# Fitting a nanobody to the helices and loop of a DUF1844 protein

The site on this bacterial DUF1844 domain-containing protein posed a mixed chemical problem. Its helices and an adjoining loop put aliphatic side chains right beside glutamates and arginines, so a binder had to cover greasy surface while accommodating charges that are costly to take out of water.

Target sequence: MNRPLDLRDLVALLVTQALVALGELPDPRSNQQQMDLDAARLAIDLLDVLEQRTRAARSDEEERILLGSLAELRLAYVRVRDAASSAPQPSEGMRG

Starting nanobody (VHH): EVQLVESGGGLVQAGGSLRLSCVASGISLGDGINAWYRQPPGNERDWVATIFGILIPYADSVKGRFTVSRDNAKNTLYLQMNSLEPEDTATYYCWDRPNAIWGQGTLVTVSS

This is the structural model for those sequences.
Amino acid sequence: MNRPLDLRDLVALLVTQALVALGELPDPRSNQQQMDLDAARLAIDLLDVLEQRTRAARSDEEERILLGSLAELRLAYVRVRDAASSAPQPSEGMRG
Amino acid sequence: EVQLVESGGGLVQAGGSLRLSCVASGISLGDGINAWYRQPPGNERDWVATIFGILIPYADSVKGRFTVSRDNAKNTLYLQMNSLEPEDTATYYCWDRPNAIWGQGTLVTVSS
């Protein structure tokens, strides 16, 4: 409240939206864990734009948070995408 | 066994402070995304804060008053709550990804 918003707050907003879209954070207002890879990708693309447009005006801490969050979020995206590709495997009766 | 156990809740007067702990066993918190949620009496569970690498997003309602930290050596997630308001009254839960598990919760009651 007292400090002005800065780049870290914008990164936090976009990362949180991406994590909810990936199903990595539960949405307590929804009765389903719905993955939306397109929404997650959009948030990542917006972070990419933010990274490119702020290179000349970042503190060291802002740079670490932005670059580190992007790297971790891209890894989470790939993990969720790959898990979704194998999600439709049926559970046979022999497996229990 | 994999579990999360919250503690540190209690009754506190408005303007006061509490520090909540969430101790993990059977998993390492440092490998995952951790979050605090809260459920006010008679209401749905709301997001409070997330730890995602070095980024710690907060809900607008708690920003500047609450601080999340993680002590990997103690495998413990903390929530430092300052300037507490009656609207902060809730059961507080920690959550861990990739295990997709919740703790059992710790009740915080803020009186006027």
């Amino acid at each position: 409240m007292n400090r002005p918003l800065d780049l870290r707050d914008l990164v936090a907003l976009l990362v949180t939206q991406a994590l909810v879209a990936l199903g990595e954070l539960p949405d307590p207002r929804s009765n389903q864990q719905q993955m939306d890879l397109d929404a997650a990708r959009l948030a990542i693309d917006l972070l990419d734009v933010l990274e490119q447009r702020t290179r000349a005006a970042r503190s060291d801490e802002e740079e670490r948070i932005l670059l580190g969050s992007l790297a971790e979020l891209r890894l989470a995206y790939v993990r969720v995408r790959d898990a979704a590709s194998s999600a439709p495997q049926p559970s046979e009766g022999m497996r229990g | 066994e994999v579990q999360l156990v919250e503690s540190g809740g209690g009754l506190v007067q408005a303007g006061g402070s509490l520090r909540l702990s969430c101790v993990a066993s059977g998993i390492s918190l440092g490998d995952g995304i951790n979050a605090w949620y809260r459920q006010p009496p008679g209401n749905e569970r709301d997001w409070v804060a997330t730890i995602f690498g070095i980024l710690i997003p907060y809900a607008d309602s708690v920003k500047g008053r609450f601080t999340v930290s993680r002590d990997n050596a103690k495998n413990t997630l903390y929530l430092q709550m300052n300037s507490l308001e009656p609207e902060d009254t809730a059961t507080y839960y920690c959550w861990d990804r990739p295990n997709a598990i919740w703790g059992q919760g710790t009740l915080v009651t803020v009186s006027s």

All structures and binding changes here were computed, and none was measured. Numbering runs sequentially along each chain, without an antibody scheme. Each candidate was made from the best design so far, called the parent sequence, and compared with it.

In the starting model, CDR2 lay against the helices, while CDR1, CDR3 and several framework residues met the loop around target Glu24.

## CDR2 and its neighbor in CDR1

Carrying T50S, the binder was predicted to bind less well than the parent sequence, and the swap was dropped. Thr50 in CDR2 had rested against target Leu25, which serine, one methyl group smaller, scarcely reached. Binder Trp47 also left target Thr16. That methyl probably supplied useful packing against the loop.

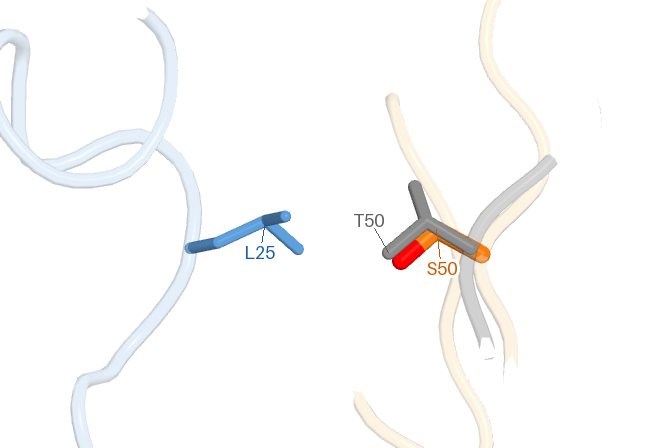
T50S beside target Leu25, with the old side chain gray, the new one orange and the target's residues blue. In every panel, a dashed line is a polar contact in that particular model; the discussion ignores those that don't recur across predictions.

The I54V+P98K candidate gave a predicted affinity gain and became the parent sequence. In CDR2, Ile54 had touched target Arg64 and Ile65; the shorter valine touched Ile65 and Gly68, while binder Phe52 lost target Ser69. Neither proline nor lysine at CDR3 position 98 made a lasting contact. Valine may have fitted the helix better, but the two swaps were never separated.

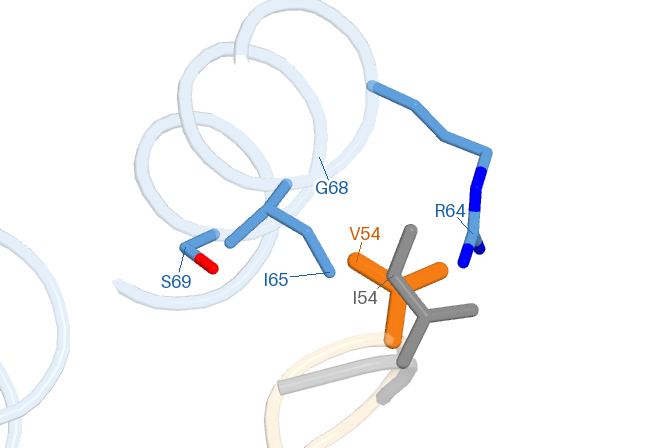
I54V with target Arg64, Ile65, Gly68 and Ser69.

As a result of G53R, predicted affinity was lost, so glycine stayed. Binder Gly53 had no stable partner, whereas arginine formed a salt bridge with target Glu72. Binder Leu55 picked up target Ile65, but Val54 came away from target Ile65 and Gly68, and binder Lys63 lost a backbone hydrogen bond to target Asn2. The new ion pair apparently did not repay the disturbance around it.

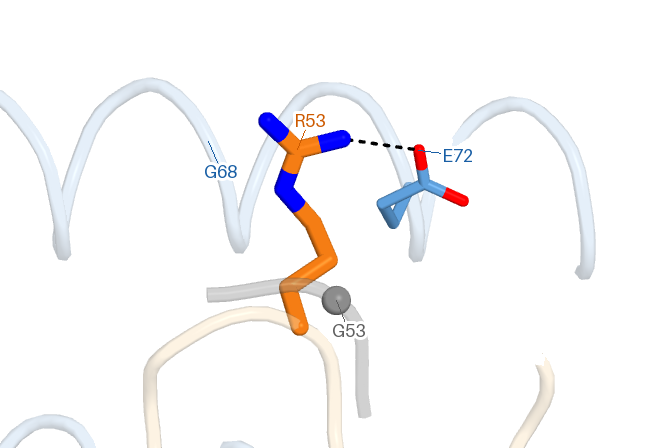
G53R with target Gly68 and Glu72.

When the binder carried I33L, its computed affinity rose, and the swap was kept. This CDR1 side chain moved from target Glu24 to Leu19, suggesting that the different branching let it reach a more suitable, nonpolar partner. The bond from binder Lys63 to target Asn2 disappeared here too, so losing it did not prevent a gain.

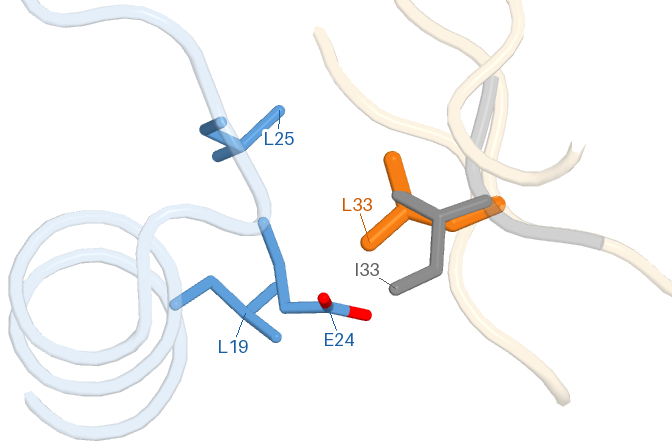
I33L with target Leu19, Glu24 and Leu25.

For G53N, modelled binding was much lower, and the candidate was discarded. Asparagine only grazed target Gly68 and Glu72. Binder Phe52 and Leu55 gained contact with target Ser69 and Ile65, respectively, but binder Val54 lost target Gly68, and binder Trp95 lost its hydrogen bond to the target Glu24 backbone. In this setting, the amide may have crowded the interface without finding a bonding partner.

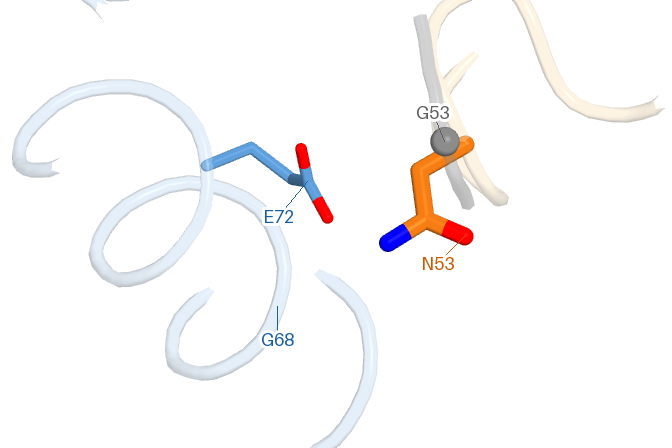
G53N with target Gly68 and Glu72.

Consider F52Y+P57E. Predicted affinity was sharply lowered relative to the parent sequence, which was retained. Binder Phe52 had nestled among target Val15, Leu19, Glu72 and Leu73, and Pro57 had touched target Ala12. The candidate could not be placed reliably, so its contacts were unknown. Adding a hydroxyl and a carboxylate near largely nonpolar surface was a plausible cost, though neither swap could be singled out.

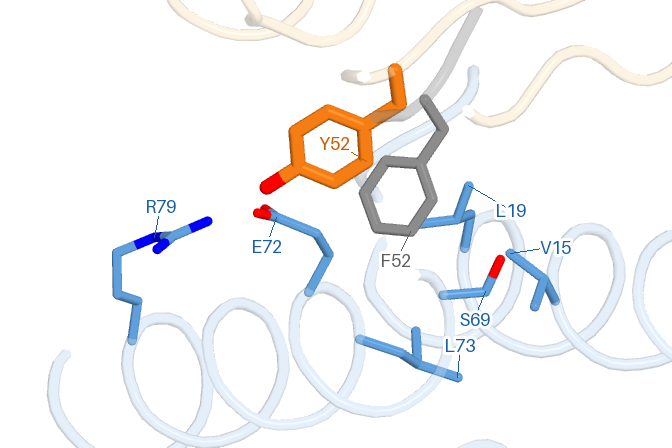
F52Y laid onto the earlier design's pose, with target Val15, Leu19, Ser69, Glu72, Leu73 and Arg79.

Carrying G53N+L55F, the binder improved in predicted binding, and both swaps entered the parent sequence. Phe55 kept leucine's contacts with target Val11, Ala12 and Val15 and added Ile65. The pose shifted, and binder Asn53 now hydrogen-bonded to target Ser69 and the Ile65 backbone. Binder Tyr37 traded target Pro26 for packing and a hydrogen bond with Gln33, binder Leu33 gained target Glu24, and binder Trp47 lost target Thr16. Since G53N alone had fared badly, the larger ring may have seated CDR2 where the amide could find partners.

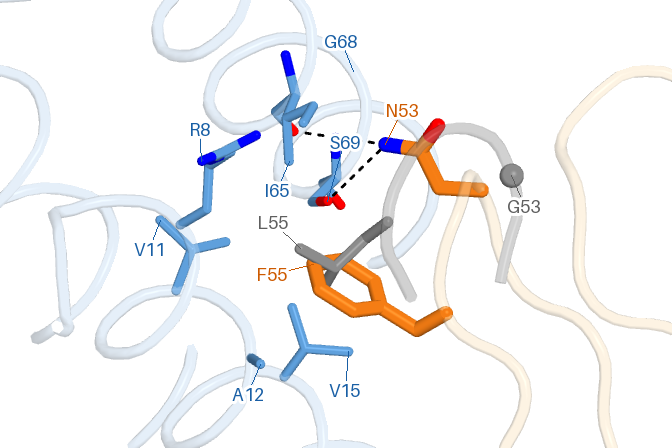
G53N+L55F with target Arg8, Val11, Ala12, Val15, Ile65, Gly68 and Ser69.

## The charged patch and the helical face

The R97K candidate showed a large predicted affinity loss and was set aside. Arg97 in CDR3 had formed a salt bridge with target Glu24 while lying against Glu24 and Val80. Lysine preserved the Glu24 interactions but missed Val80. Charge alone therefore seemed insufficient, with arginine's reach and flat guanidinium group probably contributing too.

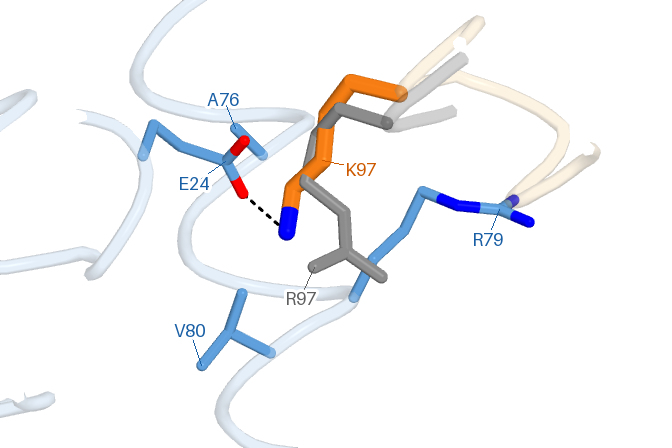
R97K with target Glu24, Ala76, Arg79 and Val80.

As a result of F52L+V54P, a great deal of computed affinity was lost, and neither swap was kept. Binder Phe52 had spanned target Val15, Leu19, Ser69, Glu72 and Leu73, whereas leucine held only Leu19. Pro54 still touched target Ile65, but the pose shifted and binder Asn53 lost its hydrogen bonds. The missing ring, proline's backbone constraint, or both could have been responsible.

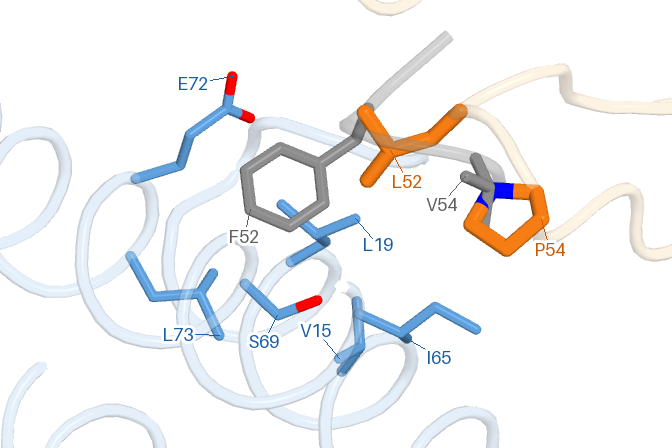
F52L+V54P with target Val15, Leu19, Ile65, Ser69, Glu72 and Leu73.

When the binder carried L33R, its predicted affinity fell steeply, so leucine stayed. Leu33 had leaned on target Leu19 and Glu24. Arginine kept Leu19 and formed salt bridges with target Glu24 and Glu72, but it approached target Arg79, and the binder adopted a different pose. Repulsion and the cost of partly burying a charge may have outweighed the new pairings.

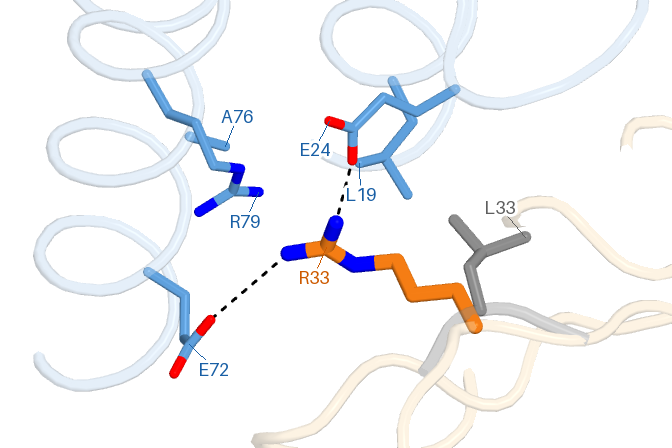
L33R with target Leu19, Glu24, Glu72, Ala76 and Arg79, the old binder laid onto the new pose.

For V54F+R97I, modelled binding was far lower, and the parent sequence stood. Phe54 kept target Ile65 and added Arg64. Ile97 touched target Glu24, Ala76 and Val80 but could not replace arginine's salt bridge. The extra nonpolar contact apparently failed to compensate, although the bulky Phe54 might have carried its own cost.

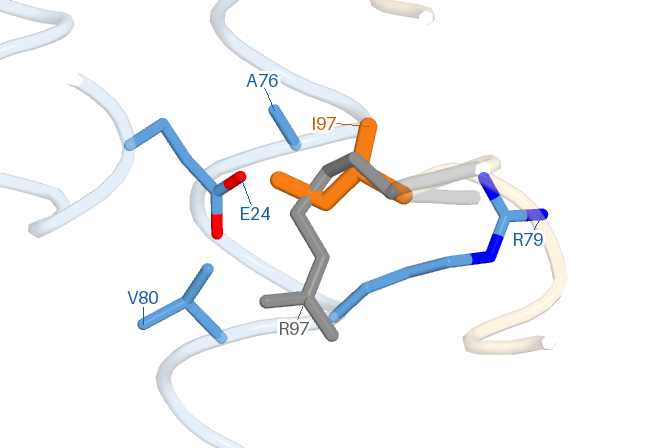
R97I with target Glu24, Ala76, Arg79 and Val80.

## Around the target's loop

Consider P57F. Predicted affinity was raised, and this candidate became the parent sequence. By this stage, Pro57 in CDR2 touched only target Leu25. Phenylalanine retained that contact and extended to Thr16 and Leu19 on the target helix, probably covering nonpolar surface that proline had left open.

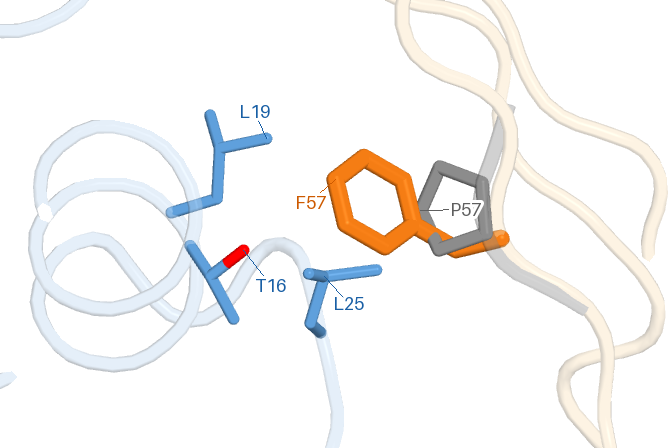
P57F with target Thr16, Leu19 and Leu25.

Carrying T50S+F57R, the binder was severely impaired in predicted binding, and the pair was rejected. Ser50 only brushed target Leu25, and Arg57 replaced the ring's packing with glancing contacts to target Thr16, Leu25 and Pro28. Binder Leu33 lost target Leu19 and binder Tyr37 lost target Gln33, while binder Lys98 gained a salt bridge to target Glu72. Looser packing was a likely cause, but T50S had been unfavorable alone, leaving arginine's share uncertain.

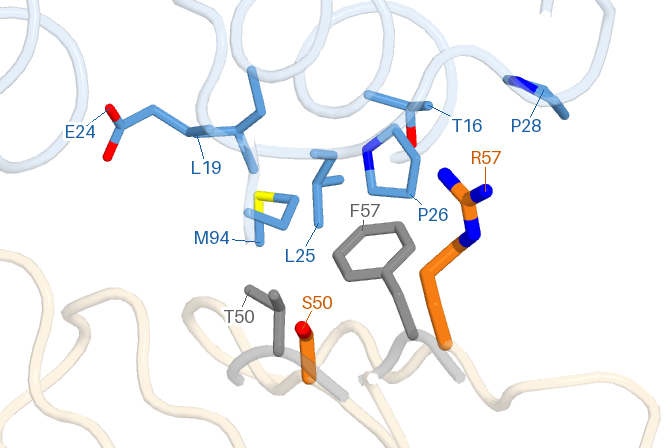
T50S+F57R with target residues including Thr16, Leu19, Leu25 and Pro28.

The T50P+R97N candidate brought a large loss of predicted affinity and went no further. Pro50 still met target Leu25. Asn97 touched and hydrogen-bonded to target Glu24 but gave up the salt bridge and the Val80 contact. Again binder Leu33 and Tyr37 lost target Leu19 and Gln33, while binder Asp31 and Lys98 engaged target Glu72. Removing arginine probably mattered, though proline could also have strained the binder's backbone.

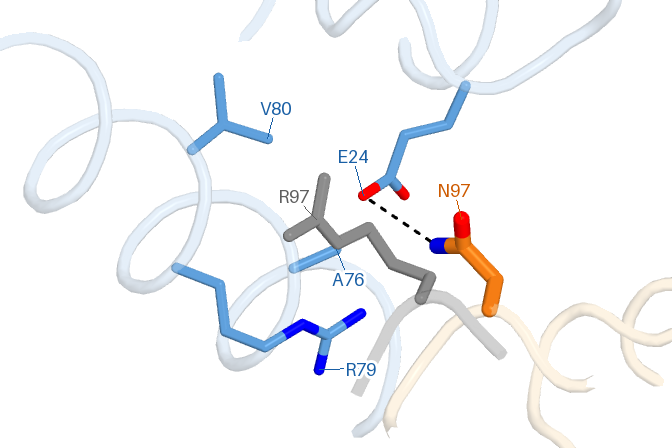
R97N with target Glu24, Ala76, Arg79 and Val80.

## The aromatic positions and their neighbors

As a result of L33Y+F55Y, computed affinity was lost, and the parent sequence remained. Both tyrosines preserved their predecessors' packing and added hydrogen bonds to the target backbone, Tyr33 at Glu24 and Tyr55 at Arg8. The contacts did not explain the decline. One possibility was that desolvating the hydroxyls cost more than their bonds returned.

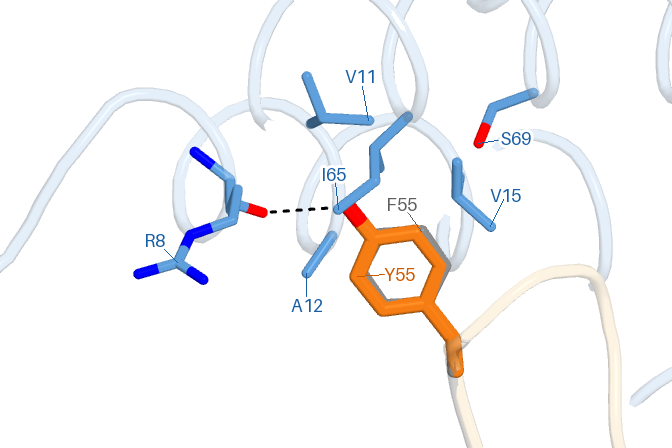
F55Y with target Arg8, Val11, Ala12, Val15, Ile65 and Ser69.

When the binder carried F57Y+R97D, its expected affinity dropped sharply, and both swaps were discarded. Asp97 put a negative charge beside target Glu24, where arginine had made a salt bridge. In a different pose, binder residue 57 left target Thr16, Leu19 and Leu25 for Ala12, Val15, Ile65 and Ser69, hydrogen-bonding to the last. Charge repulsion was a plausible driver, though this pair could not establish it.

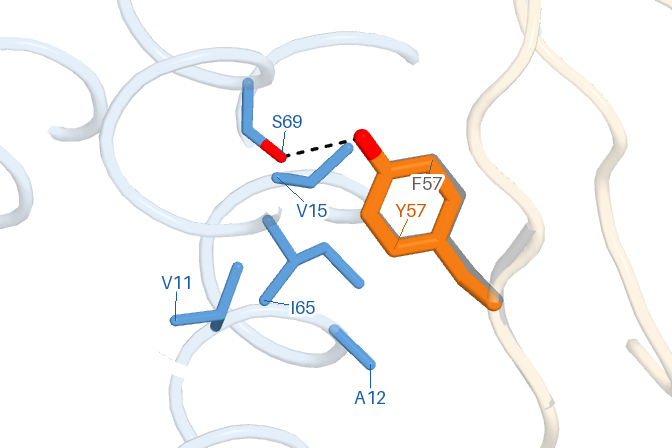
F57Y with target Val11, Ala12, Val15, Ile65 and Ser69, the old binder laid onto the new pose.

For D31N+F57Y, predicted binding was about steady, and the parent sequence was retained. CDR1 residue 31 skimmed target Glu72 as either acid or amide. Tyr57 kept phenylalanine's packing and added a hydrogen bond to target Thr16. Tyrosine thus looked tolerable here, which pointed toward R97D as the main liability in the preceding candidate.

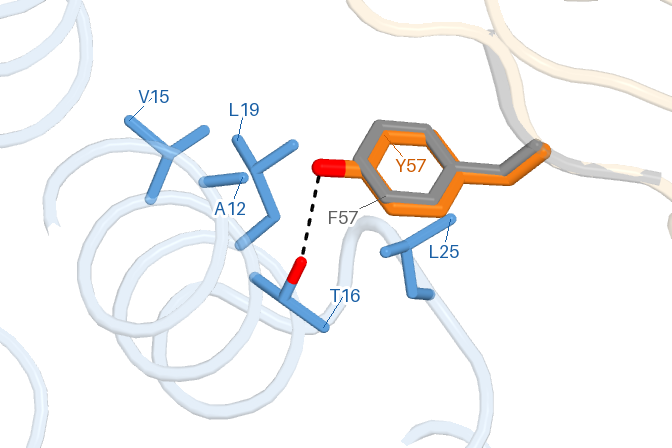
F57Y with target Ala12, Val15, Thr16, Leu19 and Leu25.

Consider N53H+V54L. Modelled affinity was neither clearly raised nor lowered, and the swaps were not adopted. His53 exchanged asparagine's hydrogen bonds for one to the target Arg64 backbone and lay against target Ile65, Gly68 and Ser69. Leu54 added target Arg64 to its Ile65 contact, and binder Asp31 settled against target Glu72. The new interactions seemed roughly to balance those surrendered.

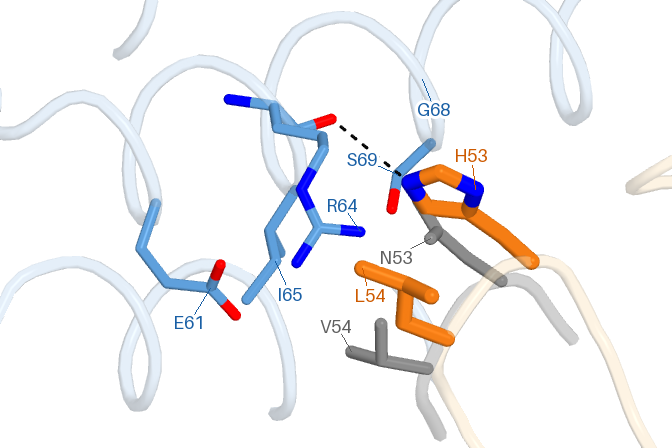
N53H+V54L with target Glu61, Arg64, Ile65, Gly68 and Ser69.

Carrying F55L, the binder was predicted to bind more weakly, so phenylalanine stayed. Leucine held target Ala12 and Val15 but lost Val11 and Ile65. This reversal isolated position 55 and suggested that, with Asn53 present, the ring helped by reaching across both helices.

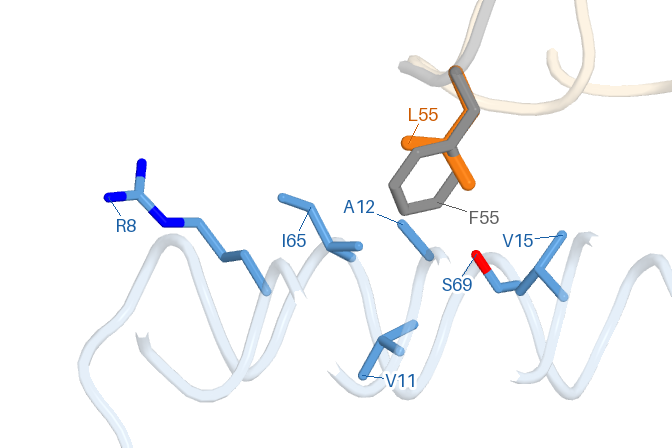
F55L with target Arg8, Val11, Ala12, Val15, Ile65 and Ser69.

## The whole interface

The best design carried I33L+G53N+I54V+L55F+P57F+P98K and was predicted to bind far better than the starting nanobody, with a confidently modelled interface.

Final sequence: EVQLVESGGGLVQAGGSLRLSCVASGISLGDGLNAWYRQPPGNERDWVATIFNVFIFYADSVKGRFTVSRDNAKNTLYLQMNSLEPEDTATYYCWDRKNAIWGQGTLVTVSS

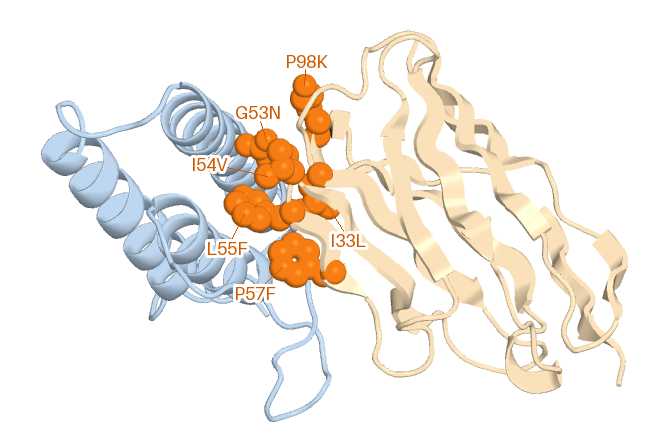
The final complex, with the target pale blue, the binder pale orange and side chains that differ from the start as orange spheres.

The predictions favored an aromatic CDR2 over the target's aliphatic surface: Phe52 against target Val15, Leu19 and Leu73, Phe55 across target Val11, Ala12, Val15 and Ile65, and Phe57, or possibly tyrosine, over target Thr16, Leu19 and Leu25. Beside these rings, they preferred leucine at binder position 33 and threonine at 50. Binder position 53 accommodated asparagine or histidine hydrogen-bonded to the helix in candidates that also had Phe55. In CDR3, they favored Arg97, which both paired with target Glu24 and reached Val80; every candidate that replaced it fared much worse.

The changes to avoid, by these predictions, were shrinking the rings, putting charges on the binder's nonpolar contact positions, and placing an acid beside target Glu24. Extra salt bridges or hydroxyl hydrogen bonds did not reliably improve predicted binding, particularly when existing packing was lost.